Interviewer: The target is a bacterial sulfate adenylyltransferase, with this sequence: MLIAQYGLSKINFNEKLFEAMKSKYGDDAEGRAREWQALINEHMNEELEEQLFAVNKFFNQHEFVNDVSQWGASDYWATPTEFIGHNAGDCEDFVIAKYFTLLEMGVSNDKLRLMYVTATRPTRQAHMVLAYYEQPNSVPLVLDNINRRILPASKRRDLIPIFSFNGDGLWLAKSQGRGRKVQKGGQNSMWVDLNKRMQEELK

The starting nanobody, numbered sequentially along its chain, is: QVQLVESGGGLVQPRGSLRLSCAASGFDVSKYLMSWYRQAPGKEREMVSTIFVGFGLINYSDSVKGRFTISRDNAKNTVYLHMNSLKPEDTAVYYCNALLPGEEPWGQGTQVTVSS

Computed backbone of the complex, before any changes:
């Protein structure tokens, strides 16, 4: 009996993407982009914990730049390819890249949220992390570029959730990153623009 | 330099109205999460309202929902709290706050007193 639905088909990015990466960012960036494709294909049929670990590790190798002049001052969110090309970004760039990569690996959108938090260490400040929910009411696992351990939110008391979002909606925080949905997805203009650019790049 | 300056507080009768202003300098209020908090004597500071324009987010505490409205004016780089149907329980120092990369600045506060 043939079971055609038990695995995802490998992805194959257009070679024009890799050529553009090399031309714009250099040979090392092209190499990272090819490693990104390989990462997705290698892990798309693995257990969730392996997927989370691989994605968190891959992107956390990129340089973190926490600069007010680049944070918030830009009305532009980088796509995963732009982040990989620069080999550097701010906290939102890390979260966006991890989110879309996990979607490409087959992790359901309803299990993932981009979470905006107050980080309390070393001082209170804006931060953003990726949250994975096993079930809608679960305490989520947190993928963070600063604390590289994947821990449940209950062990990340240094992060105070404010809100989270994904393609399905926006949620105001309650305890442990579980929140009440307050908006349907697709209403944030930066989010819409990001998704549009991402789709164009991967054609 | 990042700075937040509140104004518009004062003495008001119950069921009266006030508009608080939070003028910001050193950053664009439309790009960050902006909040109003309040603190009554002997009590902990509590959230009143938040606005994050880039995400279309506006939120209110249950105690003020339906009575207070948060808004902004981009040309003046200012966030407002329109307070209607004021109650003696609303008496507090009101603070403006921003959540930024690297810091969380606060204004000096503005006193609102609702006479009983």
């Amino acid at each position: 009996m043939l079971i055609a639905q038990y695995g995802l088909s490998k992805i194959n990015f257009n070679e024009k993407l890799f050529e553009a990466m090399k031309s714009k960012y250099g040979d090392d960036a092209e190499g990272r982009a090819r490693e990104w494709q390989a990462l997705i294909n290698e892990h798309m049929n693995e257990e969730l914990e392996e997927q989370l670990f691989a994605v968190n590790k891959f992107f956390n190798q990129h340089e973190f730049v926490n600069d007010v002049s680049q944070w918030g001052a830009s009305d532009y969110w980088a796509t995963p390819t732009e982040f990989i090309g620069h080999n550097a970004g701010d906290c939102e760039d890390f979260v966006i890249a991890k989110y879309f990569t996990l979607l490409e690996m087959g992790v359901s959108n309803d299990k993932l949220r981009l979470m905006y938090v107050t980080a309390t260490r070393p001082t209170r400040q804006a931060h953003m992390v990726l949250a994975y929910y096993e079930q809608p009411n679960s305490v989520p696992l947190v993928l963070d570029n600063i604390n590289r351990r994947i821990l449940p939110a209950s062990k990340r008391r240094d992060l105070i959730p404010i809100f989270s979002f994904n393609g399905d909606g926006l949620w105001l925080a309650k305890s442990q990153g579980r929140g009440r949905k307050v908006q349907k997805g697709g209403q944030n203009s930066m989010w819409v623009d990001l998704n549009k650019r991402m789709q164009e790049e991967l054609k | 330099q990042v700075q937040l300056v509140e104004s518009g507080g004062g003495l008001v009768q119950p069921r009266g109205s006030l508009r608080l202003s939070c003028a910001a300098s050193g950053f664009d209020v439309s790009k960050y999460l902006m909040s109003w908090y309040r603190q009554a004597p002997g009590k902990e500071r509590e959230m009143v309202s938040t606005i994050f324009v880039g995400f279309g987010l506006i939120n209110y505490s249950d105690s003020v929902k339906g009575r207070f409205t948060i808004s902004r004016d981009n040309a003046k780089n200012t966030v407002y709290l329109h307070m209607n149907s004021l109650k003696p329980e609303d008496t507090a120092v009101y603070y403006c706050n921003a959540l930024l990369p690297g810091e969380e600045p606060w204004g000096q506060g503005t006193q609102v007193t609702v006479s009983s």

Designer: Every structure and binding effect here comes from computation, with none measured by experiment.

Interviewer: What happens with L99V in the nanobody?

Designer: Predicted binding is greatly reduced. In the template, our best design so far, L99 in CDR3 rests against the target's Y116, T118, Q125 and A126. With valine, no reliable binding pose emerges. It is shorter and branches next to the backbone, so it probably cannot fill the same space.

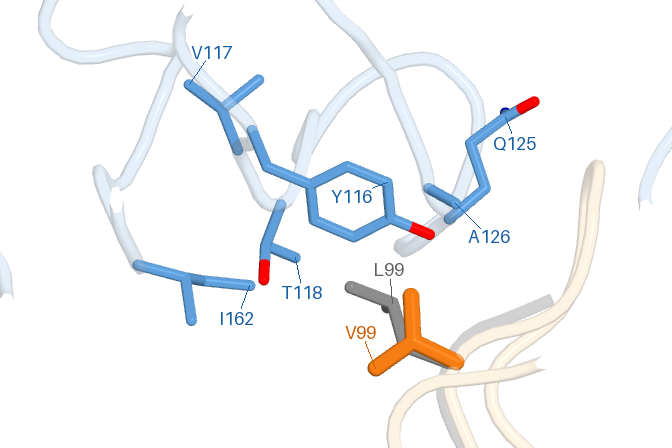
L99V beside the target's Y116, T118, Q125 and A126, with the old side chain gray, the new one orange and target residues blue. In every panel, a dashed line is a polar contact in that particular model; the text goes by what most predictions agree on, which may be fewer bonds.

Interviewer: And Y32M, in CDR1?

Designer: Predicted binding is essentially unchanged. Tyrosine hydrogen-bonds to the backbone of the target's W71 and lies against G72, while methionine only grazes V68 and W71. Elsewhere, binder G102 gains a backbone hydrogen bond to target T123, and binder L33 loses touch with target F163. The tyrosine seems dispensable, but the template stays as it is.

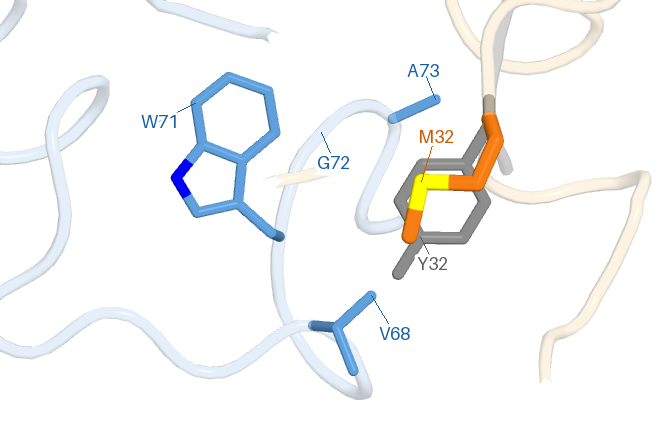
Y32M with the target's V68, W71, G72 and A73.

Interviewer: What does L100E do?

Designer: It sharply reduces predicted binding. L100 in CDR3 makes a backbone-to-backbone hydrogen bond with the target's A126, and the variant finds no convincing pose. Glutamate has the same backbone, so that contact doesn't explain the loss. Its negative charge may be unwelcome at a site that includes the target's D67, D90 and E92.

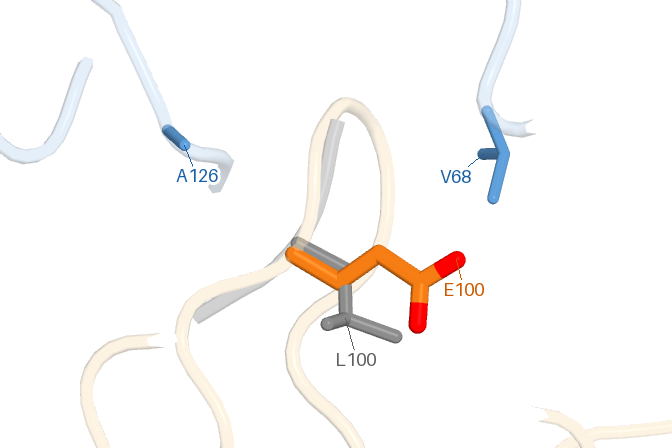
L100E with the target's V68 and A126.

Interviewer: How do F52Y, P101I and G102L fare together?

Designer: Predicted binding is reduced by a wide margin, leaving no dependable pose. In the template, F52 in CDR2 sits against the target's Y116 and F163, P101 touches V68 and W71, and the G102 backbone hydrogen-bonds to Q125. Replacing both a proline and a glycine could reshape CDR3, and the added hydroxyl may not suit the aromatic patch. The three effects can't be separated.

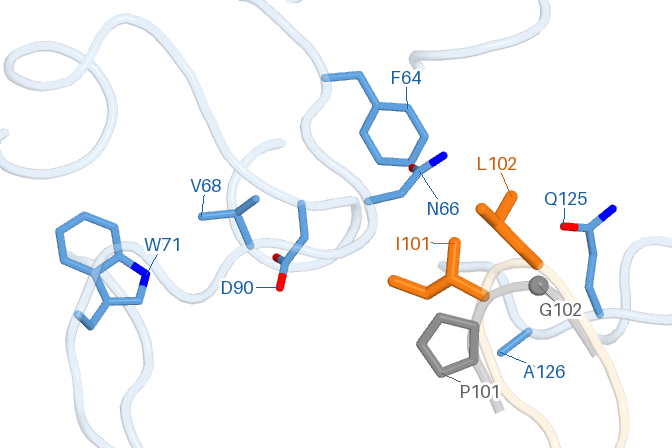
P101I and G102L near the target's N66, V68, W71 and Q125.

Interviewer: The next round combines Y32V, G56I and L99F.

Designer: That brings a large reduction in predicted binding, and the model cannot place the nanobody with confidence. The swaps affect Y32 by the target's W71 and G72, G56 with its backbone hydrogen bond to Q183, and L99 against the strands around T118 and A126. Isoleucine might strain a CDR2 shape that glycine allows, or phenylalanine might crowd the leucine's space.

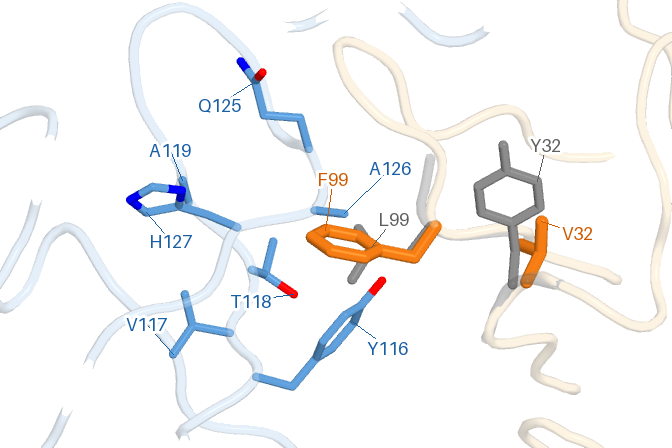
L99F and Y32V, with target residues including Y116, T118, Q125 and A126.

Interviewer: What about G54R, in CDR2?

Designer: Predicted binding is improved. Glycine offers only a backbone hydrogen bond to the target's N188. Arginine keeps it, leans against M190 and forms a salt bridge with E92, so a long side chain appears to reach surface that was going unused. Binder G102 also gains a hydrogen bond to target T123, while binder Y32 and L33 lose their contacts with target G72 and F163, respectively. This becomes the template.

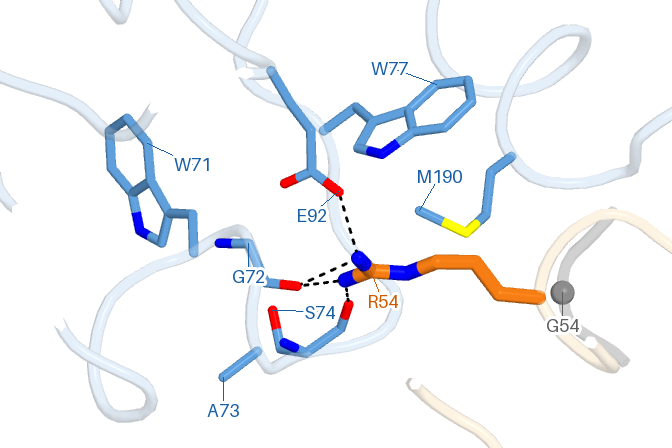
G54R with the target's S74, W77, E92 and M190.

Interviewer: On that template, how does L99Y do?

Designer: Predicted binding is heavily reduced. The leucine here nestles against the target's T118, Q125 and A126, whereas tyrosine yields no trustworthy pose. With both a smaller and a larger residue faring poorly as single swaps, I infer that this spot demands a close match in shape.

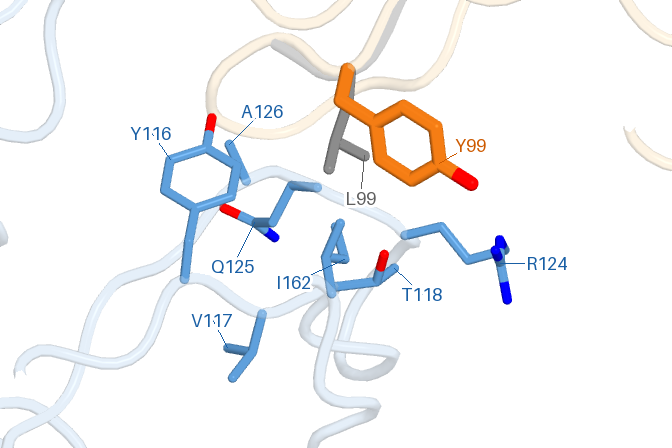
L99Y among the target's Y116, T118, Q125 and A126.

Interviewer: And L33I, L57K and G102P as a set?

Designer: Together they greatly reduce predicted binding, and no clear pose remains. The template's L33 touches the target's I162, L57 lies on F163 and L172, and the G102 backbone hydrogen-bonds to T123 and Q125. Lysine would bring charge onto a greasy patch, while proline restricts the backbone and has no amide hydrogen to donate. Either could matter, as could the altered branching at 33.

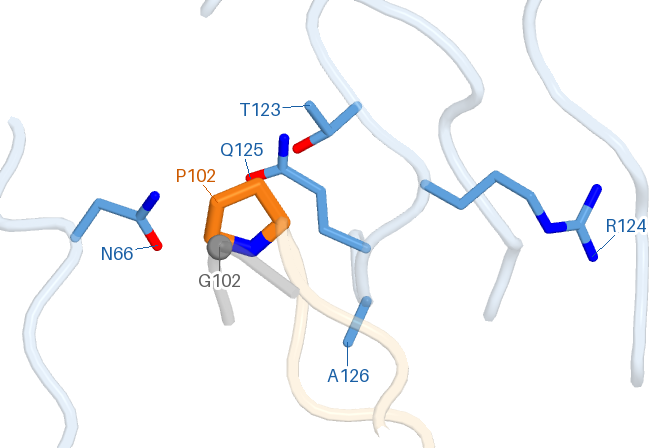
G102P near the target's T123, R124, Q125 and A126.

Interviewer: What comes of Y32S, R54Q and L100K?

Designer: Predicted binding is about unchanged, so we keep the template. Y32 was only brushing the target's V68 and A73, and serine makes no lasting contact. Q54 gives up the salt bridge to target E92 but retains N188 and M190, and K100 preserves the backbone bond to A126. Binder K31 and P101 lose their contacts with target A73 and V68, respectively.

The swaps could offset one another, but the result suggests that the salt bridge is optional. It also fits the idea that glutamate's negative charge was the trouble at 100.

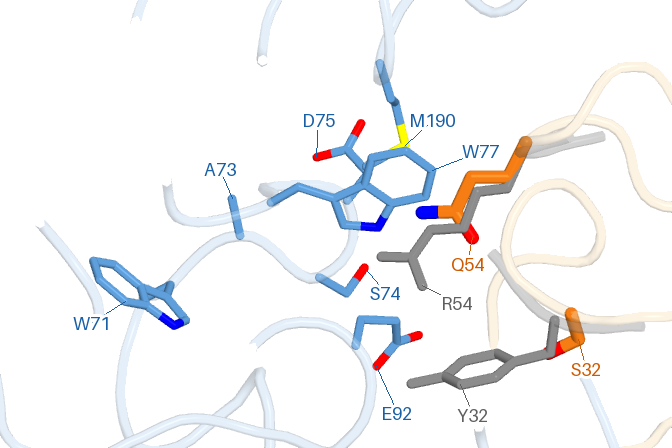
R54Q and Y32S with the target's A73, D75, E92 and M190.

Interviewer: What is the effect of F52T alone?

Designer: A steep reduction in predicted binding. Phenylalanine lays its ring against the target's aromatic Y116 and F163, and with threonine the complex has no well-defined pose. A small, polar side chain probably leaves too much of that patch uncovered.

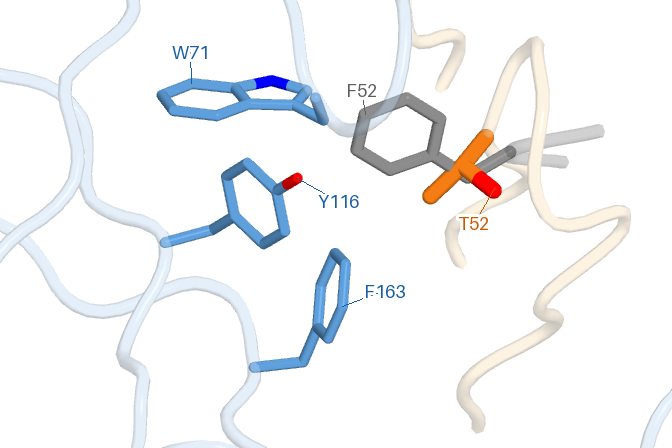
F52T with the target's W71, Y116 and F163.

Interviewer: And G102D?

Designer: Predicted binding is reduced, though not drastically. The glycine backbone hydrogen-bonds to the target's T123 and Q125. Aspartate loses both bonds and merely skims V68, T123, R124 and Q125, forming no salt bridge with the arginine. Glycine's flexibility or small size may be what lets the loop come close.

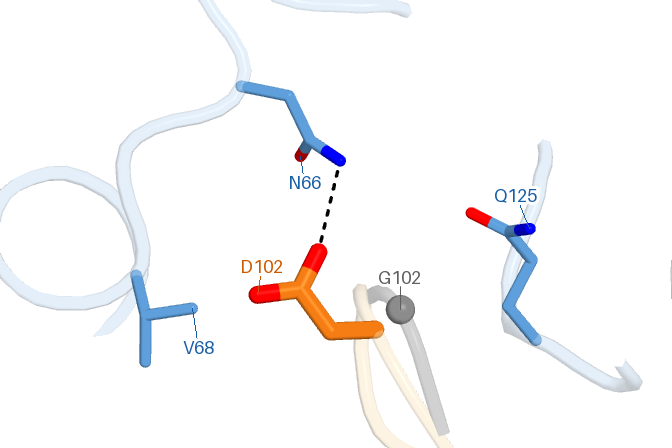
G102D near the target's N66, V68 and Q125.

Interviewer: How about R54N, N59W and E104D?

Designer: Predicted binding is strongly reduced, and the nanobody sits in a different pose. N54 has no stable contact, where arginine reached the target's E92, N188 and M190. Binder position 59 leaves target L172 and, as tryptophan, lies against G186 and Q187. D104 loses everything glutamate had with target R124: a salt bridge, packing and a backbone hydrogen bond. Shorter reach at 54 and 104 or extra bulk at 59 might drive the shift.

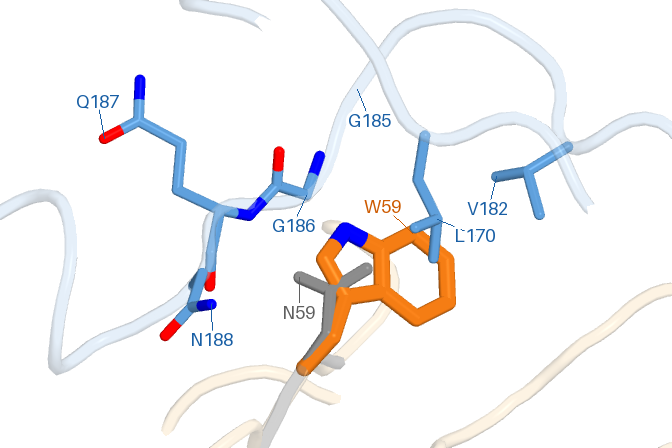
N59W near the target's G185, G186, Q187 and N188.

Interviewer: The next round has Y32D, L33T and L57V.

Designer: Here predicted binding is much reduced, with no credible pose. The template's Y32 hardly reaches the target, but L33 covers its I162, and L57 covers F163 and L172. Shrinking both leucines plausibly thins the hydrophobic contact, and aspartate adds a charge that may not suit. No single swap can take the blame.

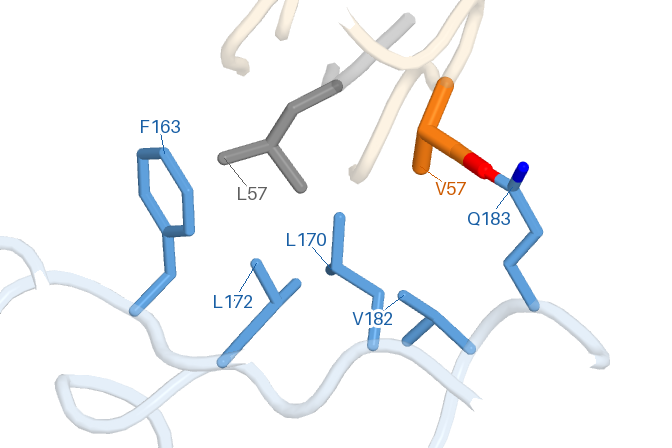
L57V with the target's F163, L170 and L172.

Interviewer: What does L57I do by itself?

Designer: It improves predicted binding and gives us a new template. Isoleucine keeps leucine's contacts with the target's F163 and L172 and adds L170. Nearby, binder F55 gains contact with L170 and a backbone hydrogen bond to target Q183. The same bulk, branched differently, seems to seat CDR2 more snugly on these hydrophobic strands.

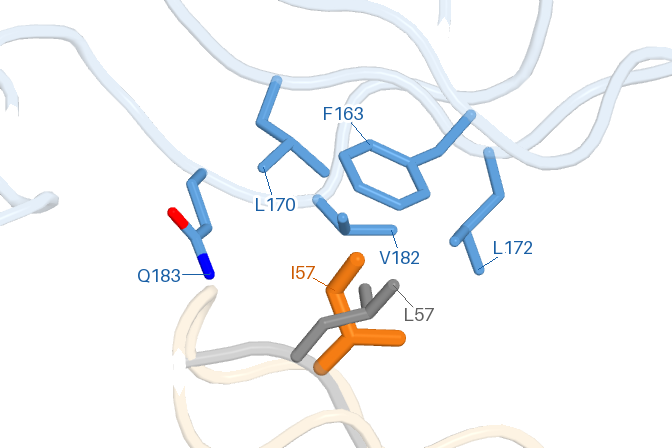
L57I with the target's F163, L170, L172 and Q183.

Interviewer: And F55N, in the same loop?

Designer: Predicted binding is severely reduced. The F55 ring sits among the target's W77, F163, F165 and L170, and with asparagine the model settles on no pose. A small polar amide is probably a poor substitute in such an aromatic, oily pocket.

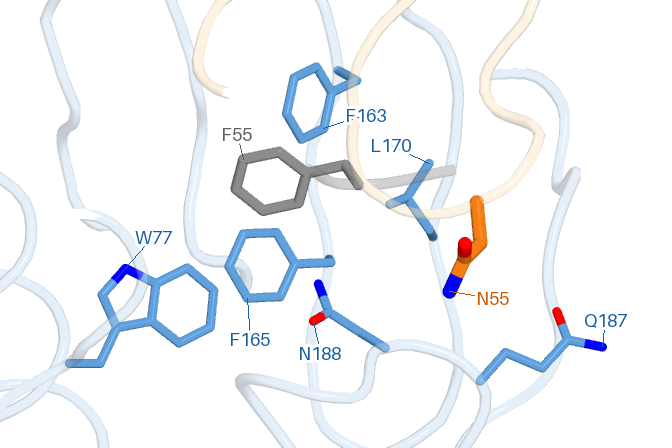
F55N among the target's W77, F163, F165 and L170.

Interviewer: What about F55V?

Designer: Again, predicted binding is greatly reduced and the pose is uncertain. Valine is hydrophobic, but it likely cannot span the pocket from the target's W77 to L170. Both swaps suggest that the ring's size and shape matter here.

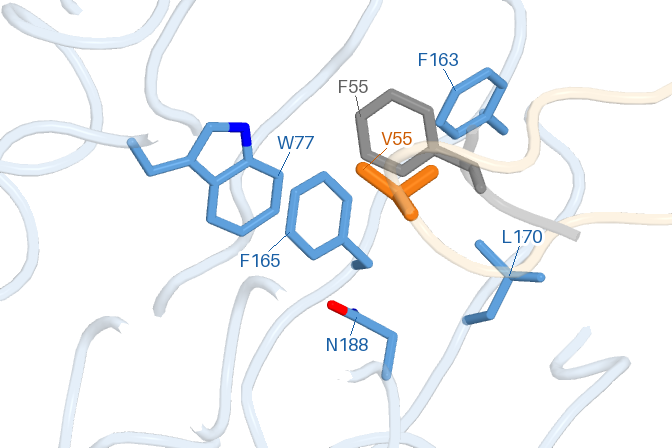
F55V with the target's W77, F163, F165 and L170.

Interviewer: How do L33R, F52W and F55Y fare?

Designer: The reduction in predicted binding is large, with no reliable pose. Arginine puts a charge where L33 met the target's I162. The other swaps enlarge the two rings that share target F163, and tyrosine brings a hydroxyl to the oily pocket. Keeping 52 and 55 aromatic isn't enough in this combination, although arginine alone could be responsible.

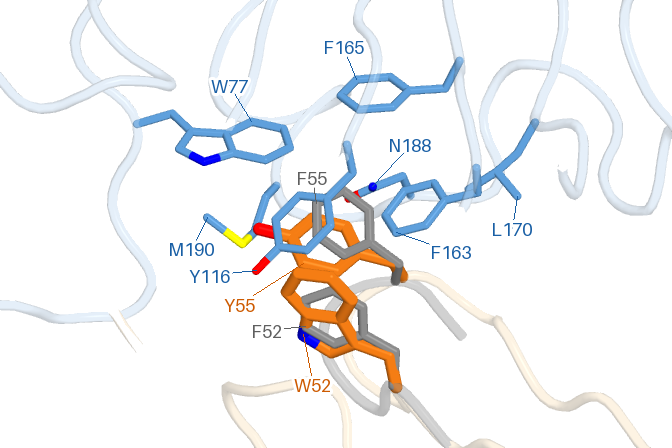
F55Y and F52W with the target's W77, Y116, F163 and F165.

Interviewer: And I57L, P101K and E103G?

Designer: Predicted binding is improved, and all three swaps carry forward. P101 only grazed the target's N66, Q125 and A126, whereas lysine forms salt bridges with D90 and E92. Position 103 stays in faint contact with target R124 and Q125, and L57 keeps F163 and L172 but lets go of L170.

Binder R54 loses its E92 salt bridge and gains contact with target D75. Hydrogen bonds from binder N59 to target R180 and from binder G102 to target Q125 also disappear. Lysine meeting two acids is an appealing explanation, and removing the glutamate may help, but neither swap is isolated.

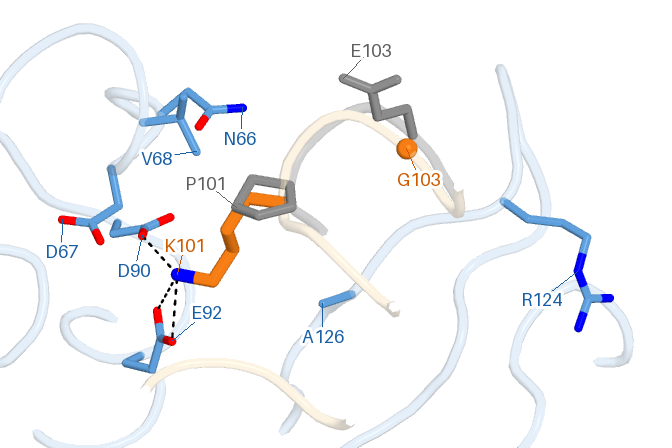
P101K and E103G near the target's D90, E92 and R124.

Interviewer: Which design comes out best overall?

Designer: That last one, whose predicted binding is greatly improved over the start, with a confidently modelled interface. It carries G54R, P101K and E103G, and position 57 is back to leucine.

Its sequence is: QVQLVESGGGLVQPRGSLRLSCAASGFDVSKYLMSWYRQAPGKEREMVSTIFVRFGLINYSDSVKGRFTISRDNAKNTVYLHMNSLKPEDTAVYYCNALLKGGEPWGQGTQVTVSS

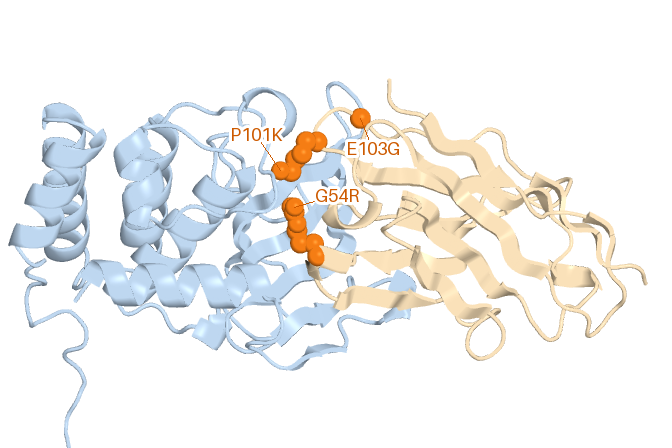
The whole final complex, with the target pale blue, the binder pale orange and side chains that differ from the start as orange spheres.

Interviewer: What does this target want from a binder?

Designer: The predictions favor a closely fitted hydrophobic core. That means phenylalanine at binder position 52 against the target's Y116 and F163, phenylalanine at 55 in the pocket of W77, F163, F165 and L170, and leucine at 99 against T118, Q125 and A126. Leucine or isoleucine suits 57, beside target L172. Leucine at 33 and glycine at 56 look worth keeping, though they change only in combinations.

Around that core, they favor a long side chain such as arginine at 54, reaching target M190, and lysine at 101, facing D90 and E92, in the company of glycine at 103. CDR3 appears to benefit from keeping its backbone bond to target A126, glycine at 102, and glutamate at 104 paired with R124. Position 32 seems fairly forgiving.

They argue against shrinking F52 or F55, resizing L99, putting polar groups into the hydrophobic core, and placing an acid at 100 or 102.